Biochemist: The target is a DUF167 domain-containing protein from a Euryarchaeota archaeon, possibly just one domain of it, and the binder is an antibody Fv.

Target: MRIEVVVRPGLRHIEEKEGRILVYTTEPKERNKANIDVTKQIAKYFSVSSGEVRIISGQSSRRKVFEIGDR

Starting Fv: VH: EVQLVESGGGLVQPGGSLRLSCAASGFTLSDYEMHWVRQAPGKGLEWVASIYSGTGVTSYADSVKGRFTISADTSKNTAYLQMNSLRAEDTAVYYCAREKLISSGLILPLGFEYWGQGTLVTVSS VL: DIQMTQSPSSLSASVGDRVTITCRASQSVGNFLAWYQQKPGSAPSLLIYSASSLQSGVPSRFSGSRSGTDFTLTISSLQPEDFATYYCQQLHSPRSMTFGQGTKVEIK

The predicted pose of the binder on its target:
């Protein structure tokens, strides 16, 4: 399963708005910290382990694509 | 113009194996997540497995995990379902289906837009 | 796994009736819900995606809505060709894209 998300600064939560998944994180600017936190939030939201969630594009962008599933 | 054609169904004994094929036309298989869905006679729909052949990522229903393998041959534009250790409860019409994508390029799990007509698998002694 | 419970399991209605079918998720699925129609001897066809978006070519008498974990398919004026079984599907769980058990609609 592939999903596109938009990452925003703010209190940790996920919302659906205008057909988009918005992921809020308090982890600023440090790309690796924000990506780790967003990955954890996505895993919780979809009830999967973090090891099943991979960022596949947009590692340095607010618009990111994640892939969920077995390799 | 999009078409999905399943084949490879038939009668098999418990513990046997079958390989189903889903020949796709009118689109490039590796651009879409493909699914197998089955329906036992007189029963509802049951999702079985998925593959995104662009990355090779798969998922399986618990009822088939370890027994079934979904795969694709992108050079033949064809997806496959290898079914091993078949049981009577695997008796069903098996459909292949293609995920919906929308023109905005938004990537989300939306639903299954195209379906084949199905192939019957009967597991009986 | 996310269970999808449809209600009713079957119904009979007259041409022109407003028909409502509900589907309840055992946990939140967001808007990752589709509705399908299946006529006897045929594959399912997509009616509604993203809980409320009408699939291209589907008549406007069909609509979908969401309230929390409760989802509704409505047929505003039932037609003879709407005799079918209807399924909801959640696509939130990547490993168990579960269908409801179905609702058979019979024309009275």
């Amino acid at each position: 399963m592939r999903i596109e998300v938009v990452v925003r600064p703010g209190l940790r939560h996920i919302e659906e708005k205008e057909g988009r998944i918005l992921v809020y994180t308090t982890e600023p600017k440090e790309r690796n910290k924000a990506n780790i936190d967003v990955t954890k939030q996505i895993a919780k939201y979809f009830s999967v382990s973090s090891g099943e969630v991979r960022i596949i594009s947009g590692q340095s962008s607010r618009r990111k694509v994640f892939e969920i599933g077995d390799r | 113009e999009v078409q999905l054609v399943e084949s490879g169904g038939g009668l098999v004994q418990p513990g046997g194996s079958l390989r189903l094929s889903c020949a796709a036309s009118g689109f490039t298989l590796s651009d879409y997540e493909m699914h197998w869905v089955r329906q036992a006679p007189g029963k509802g729909l049951e999702w079985v497995a998925s593959i995104y052949s662009g990355t090779g990522v798969t998922s399986y229903a618990d009822s088939v995990k370890g027994r079934f393998t979904i795969s694709a041959d992108t050079s033949k534009n064809t997806a496959y379902l290898q079914m091993n250790s078949l049981r009577a409860e695997d008796t069903a019409v098996y459909y292949c289906a293609r995920e919906k994508l929308i023109s905005s390029g938004l990537i989300l799990p939306l639903g299954f837009e195209y379906w084949g007509q199905g192939t019957l698998v009967t597991v009986s002694s | 796994d996310i269970q999808m419970t449809q209600s009713p399991s079957s119904l009979s209605a007259s041409v022109g009736d407003r028909v409502t079918i509900t589907c309840r998720a055992s946990q939140s699925v967001g808007n990752f819900l589709a509705w399908y129609q299946q006529k006897p001897g045929s594959a399912p066809s997509l009616l509604i995606y993203s809980a409320s978006s009408l699939q291209s070519g589907v008549p406007s008498r069909f609509s979908g809505s969401r309230s929390g974990t409760d989802f509704t398919l409505t047929i505003s004026s039932l037609q003879p060709e709407d005799f079918a079984t209807y399924y909801c599907q959640q696509l939130h769980s990547p490993r168990s894209m579960t269908f409801g058990q179905g609702t058979k609609v019979e024309i009275k």

Where is the site?

Structural biologist: It spans the target's strand residues M1 to E4, E16, I21 and V65 to I68, a helical patch around Y45 and F46, and the tail ending at R71. HC and LC mark the antibody's heavy and light chains, each numbered sequentially; residues with neither label are the target's. All structures and binding outcomes here are predictions, with no measured affinities behind them.

Biochemist: What happens in the first round, with HC S59T and LC P94R?

Structural biologist: Computed binding goes down sharply, and no reliable pose emerges. HC S59, in CDR-H2, only grazes G69, whereas LC P94, in CDR-L3, nestles against M1, V48 and I68. A long, charged arginine probably suits that hydrophobic patch poorly, though the replacements aren't tested separately.

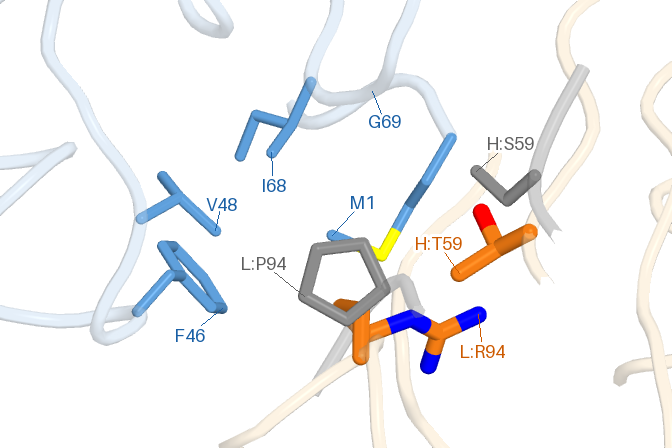
LC P94R and HC S59T near target M1, V48, I68 and G69, with old side chains gray, new ones orange and target residues blue. Throughout, dashed lines are the polar contacts of just the one model drawn; only those that persist from model to model count as bonds in the text.

Biochemist: Back on the starting design, what about HC E33W/E99Y?

Structural biologist: It is far inferior by the score, with no dependable placement. In the starting design, HC E33 of CDR-H1 hydrogen-bonds to the M1 backbone, and HC E99 of CDR-H3 forms a salt bridge with R2. Bulky, neutral rings may be poor substitutes for these carboxylates.

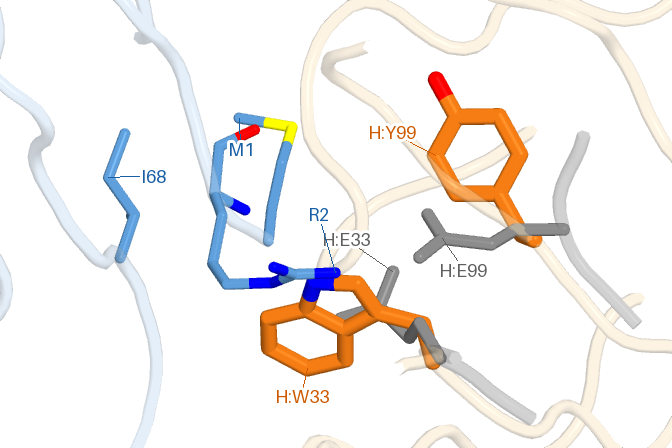
HC E33W/E99Y overlaid on the earlier pose, near target M1, R2 and I68.

Biochemist: And HC Y52R, in CDR-H2?

Structural biologist: Computed binding goes up, making this the best design so far. The tyrosine rests against R2; arginine keeps that contact and adds a salt bridge to E67, which apparently outweighs having like charges close together. HC I107 also gains a backbone hydrogen bond to E4, while HC K65 loses its salt bridge with D70.

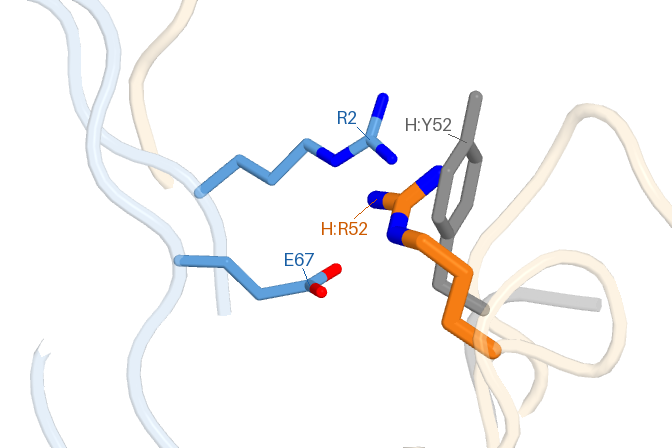
HC Y52R with target R2 and E67.

Biochemist: With that arginine carried forward, how does HC I107L/L108V fare in CDR-H3?

Structural biologist: Computed binding drops a long way. Leucine at HC 107 keeps the backbone pairing with E4 but loses V65 and the added hydrogen bond, and the shorter valine no longer reaches I21. HC R52 and HC T55 also let go of E67. Shape seems to matter here even among similar hydrophobic residues.

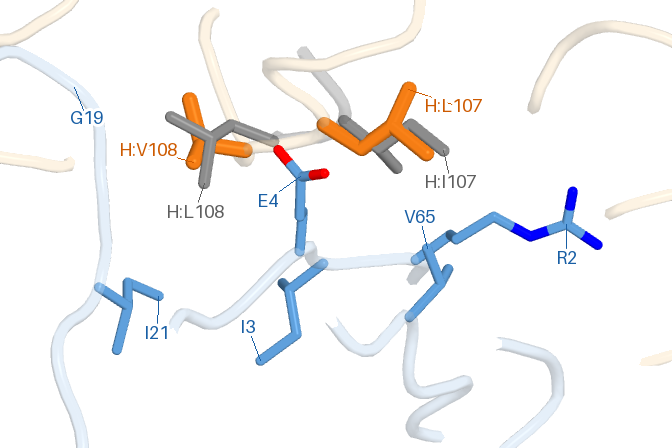
HC I107L/L108V with target R2, I3, E4, I21 and V65.

Biochemist: What does HC R52N/I107V do?

Structural biologist: It is inferior by the score. Asparagine still reaches E67, but with a hydrogen bond in place of the salt bridge. Valine, a carbon shorter than isoleucine, gives up I3 and V65. New bonds from HC D31 and HC E99 to R2 apparently don't compensate.

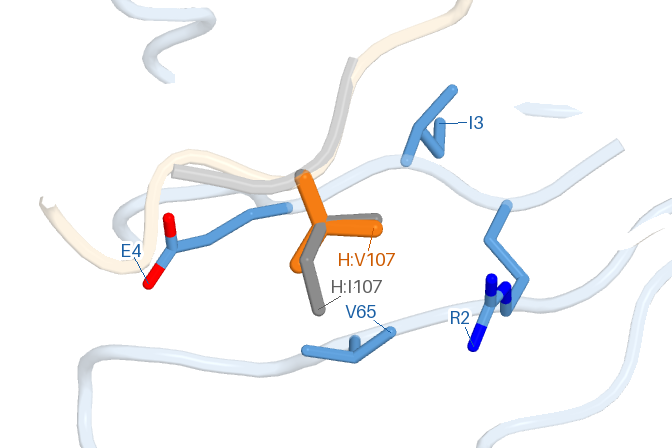
HC I107V with target R2, I3, E4 and V65.

Biochemist: How about HC E33M with LC H92W?

Structural biologist: Computed binding falls steeply, and the model can't settle on a pose. Methionine cannot reproduce the hydrogen bond from HC E33 to M1. LC H92, in CDR-L3, lies against Y45 and F46 and hydrogen-bonds to the Y45 backbone, where tryptophan may be too large. Either replacement could be responsible.

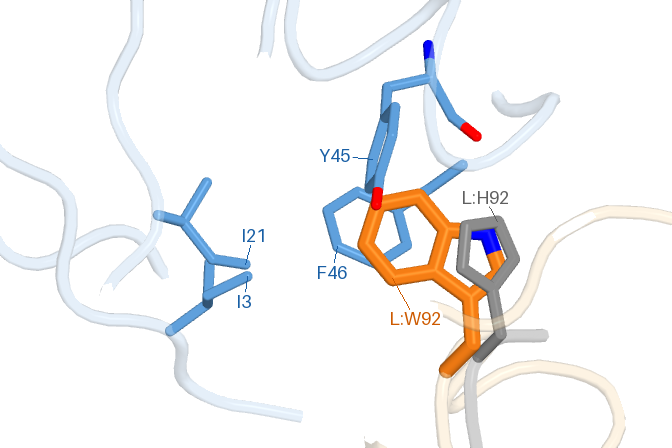
LC H92W overlaid on the earlier pose, near target Y45 and F46.

Biochemist: And LC F32M/L91R, in CDR-L1 and CDR-L3?

Structural biologist: By the score, it is much inferior. Methionine meets I21 and F46 just as phenylalanine does, and LC 91 only brushes M1 before and after. HC I107 loses its added hydrogen bond to E4, but the contacts don't explain so large a fall.

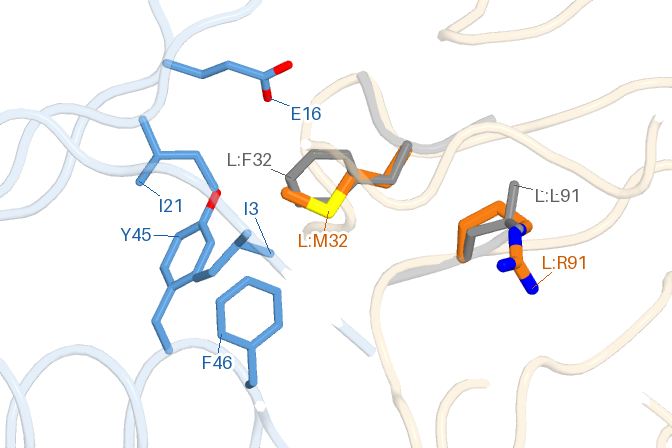
LC F32M/L91R with target I3, E16, I21, Y45 and F46.

Biochemist: What comes of HC R52G/L108I?

Structural biologist: Computed binding goes down heavily. Glycine has no side chain to pair with E67, and isoleucine at HC 108 leaves I21 and merely skims G19. Hydrogen bonds from HC I107 to E4 and LC N31 to E16 also disappear. HC D31 and HC E99 again engage R2, seemingly to little benefit.

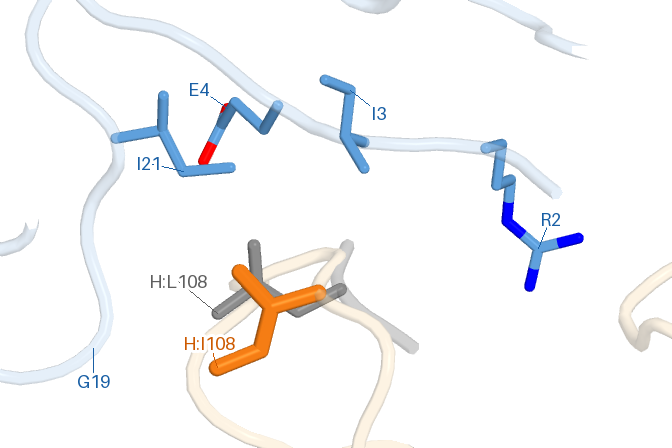
HC L108I with target R2, I3, G19 and I21.

Biochemist: Next is LC G30N/H92V.

Structural biologist: That pair is far inferior by the score and yields no trustworthy pose. LC G30, in CDR-L1, has only glancing contact with E16 and Y45. Valine at LC 92 offers neither a ring nor a side-chain hydrogen bond to Y45, though losing the flexible glycine could also contribute.

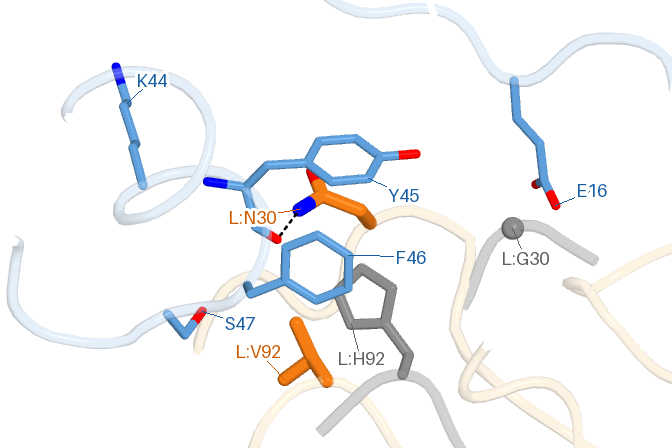
LC G30N/H92V with target E16, Y45 and F46.

Biochemist: And LC H92L alone?

Structural biologist: Computed binding plunges, and the pose is again uncertain. This time the histidine replacement is isolated. Leucine is hydrophobic enough for Y45 and F46 but cannot hydrogen-bond through its side chain. Together with the tryptophan and valine results, that suggests the site favors a compact, polar ring.

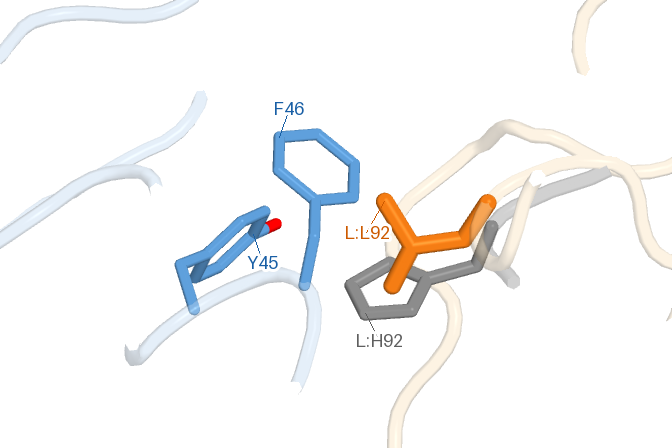
LC H92L overlaid on the earlier pose, near target Y45 and F46.

Biochemist: What about HC P109V, in CDR-H3?

Structural biologist: There is a large drop in computed binding, with no convincing complex. The proline sits against M1. Valine is similarly hydrophobic, so I infer that the ring matters, perhaps by holding the loop in shape for HC I107 to pair with the target's strand.

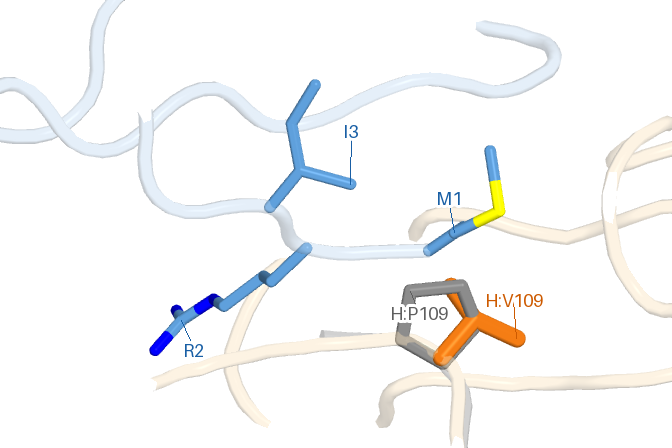
HC P109V with target M1, R2 and I3.

Biochemist: How does HC R52W with LC P94Y compare?

Structural biologist: It is greatly inferior by the score, and its placement is unresolved. Tryptophan removes the charge facing E67, while tyrosine puts a much bigger ring where proline fits against M1, V48 and I68. The two effects can't be separated.

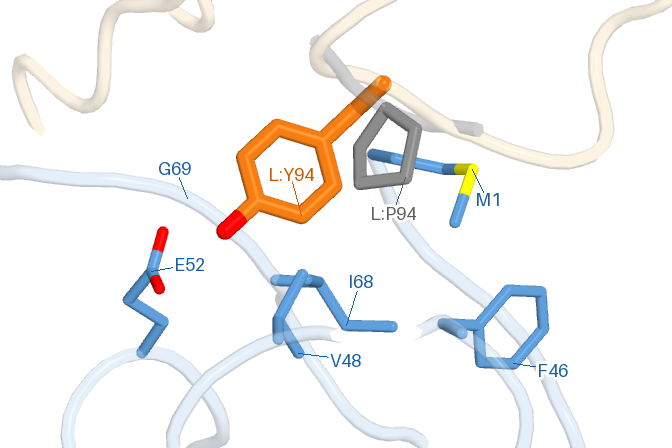
LC P94Y overlaid on the earlier pose, near target M1, V48 and I68.

Biochemist: And HC G56F with LC R95K?

Structural biologist: This one is superior by the score and becomes the best design so far. Lysine keeps the CDR-L3 salt bridge to E52, and phenylalanine in CDR-H2 only grazes D70 and R71, as glycine does. The contacts don't reveal why it improves, or which replacement helps.

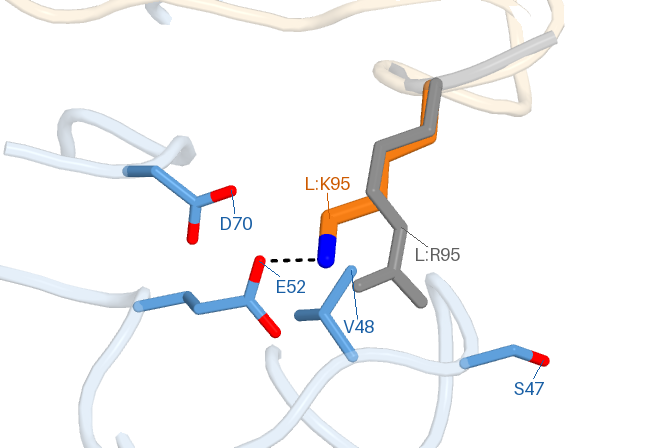
LC R95K with target V48, E52 and D70.

Biochemist: Keeping both, what happens with HC T55H and LC P94Y?

Structural biologist: Computed binding goes far down, leaving no credible pose. HC T55, in CDR-H2, touches and hydrogen-bonds to E67, and histidine may not match that geometry. Every variant lacking LC P94 loses its pose, which suggests the proline matters, though each carries a second replacement.

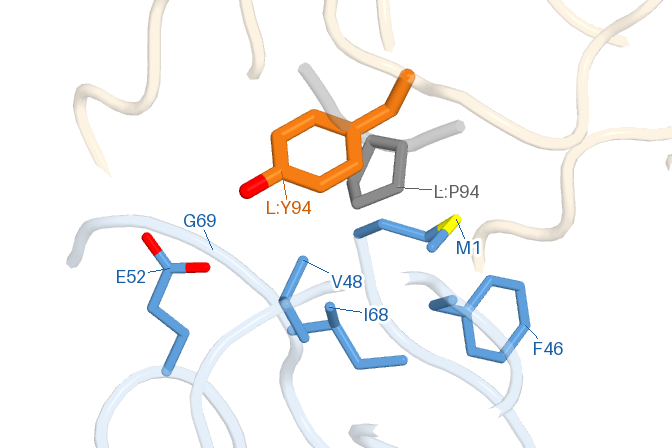
LC P94Y with target M1, F46, V48 and I68.

Biochemist: What about HC F56N/V57A, both in CDR-H2?

Structural biologist: Computed binding declines. HC 56 stays at the fringe of D70 and R71. Valine at HC 57 covers E67, G69 and R71, but alanine reaches only E67, and HC L108 also slips off I21. Reduced packing is a plausible cause.

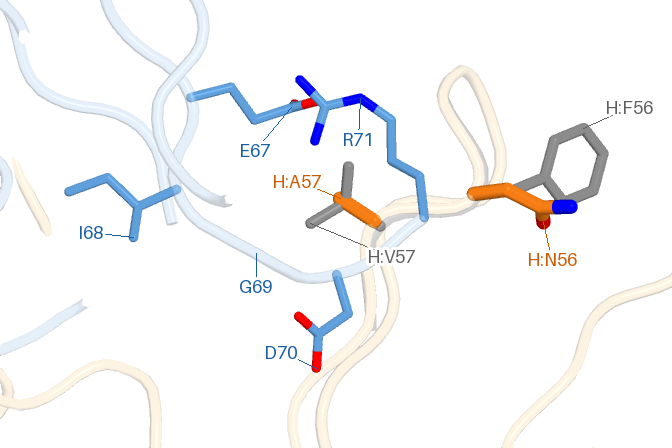
HC F56N/V57A with target E67, G69, D70 and R71.

Biochemist: And HC F56G/T58Y?

Structural biologist: Computed binding rises, so this is now the best design so far. Tyrosine at HC 58, in CDR-H2, keeps threonine's backbone pairing with D70 and adds packing against D70 and R71, while HC P109 picks up I3. HC 56 returns to glycine with its contacts unchanged. The ring's broad surface is the likelier explanation, though it isn't tested alone.

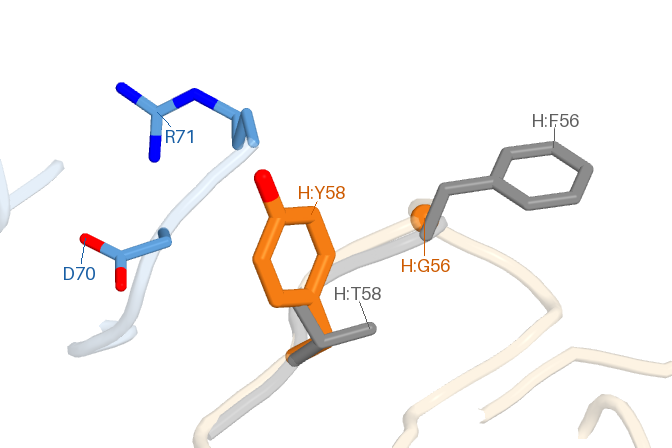
HC F56G/T58Y with target D70 and R71.

Biochemist: From there, what does HC R52E do?

Structural biologist: It is inferior by a wide margin on the score, and no pose is reliable. Glutamate might seem a natural partner for R2, but it replaces the salt bridge to E67 with a like charge. I infer that complementing E67 matters more at this position.

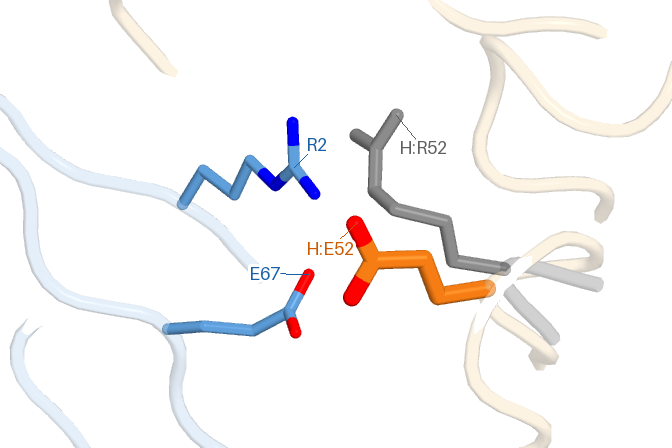
HC R52E overlaid on the earlier pose, near target R2 and E67.

Biochemist: How does HC Y58R/S59H turn out?

Structural biologist: Computed binding goes down. Arginine barely reaches D70, losing both tyrosine's packing and the backbone pairing. Histidine hydrogen-bonds to the I68 backbone and rests on G69, and HC L108 gains I3. Those gains apparently don't offset the losses, which include HC V57 on R71, HC L106 on E4 and HC P109 on I3.

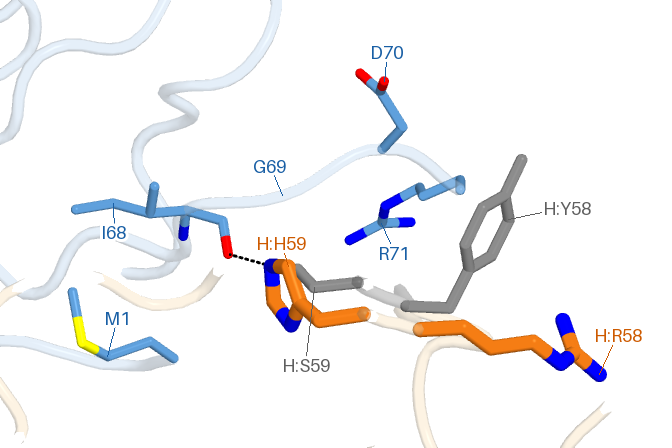
HC Y58R/S59H with target I68, G69, D70 and R71.

Biochemist: Which design is best overall?

Structural biologist: The one carrying HC Y52R/T58Y and LC R95K. It is far superior to the start by the score, and its interface is confidently predicted.

Final Fv: VH: EVQLVESGGGLVQPGGSLRLSCAASGFTLSDYEMHWVRQAPGKGLEWVASIRSGTGVYSYADSVKGRFTISADTSKNTAYLQMNSLRAEDTAVYYCAREKLISSGLILPLGFEYWGQGTLVTVSS VL: DIQMTQSPSSLSASVGDRVTITCRASQSVGNFLAWYQQKPGSAPSLLIYSASSLQSGVPSRFSGSRSGTDFTLTISSLQPEDFATYYCQQLHSPKSMTFGQGTKVEIK

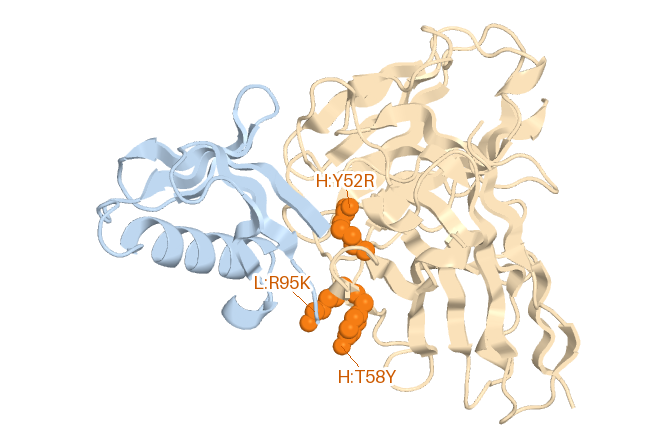
The final complex, with the target pale blue, the binder pale orange and side chains that differ from the start as orange spheres.

Biochemist: So what does this target want from a binder?

Structural biologist: The predictions favor backbone pairing at both ends of the target, HC 107 with E4 and HC 58 with D70, supported by well-fitted side chains: isoleucine at HC 107 reaching I3 and V65, and tyrosine at HC 58 and valine at HC 57 covering the tail.

They favor positive charges facing the acidic residues, with HC R52 beside HC T55 at E67, and LC K95 bridging E52 and, in the final model, D70. Around M1 they favor prolines at HC 109 and LC 94 and the hydrogen bond from HC E33. The Y45 and F46 patch suits LC H92, with LC F32 alongside.

The clearest things to avoid are an acid at HC 52, leucine at LC 92 and valine at HC 109, each tested alone. Paired replacements also argue against bulky residues at LC 94 and against shortening or reshaping HC 57, 107 and 108.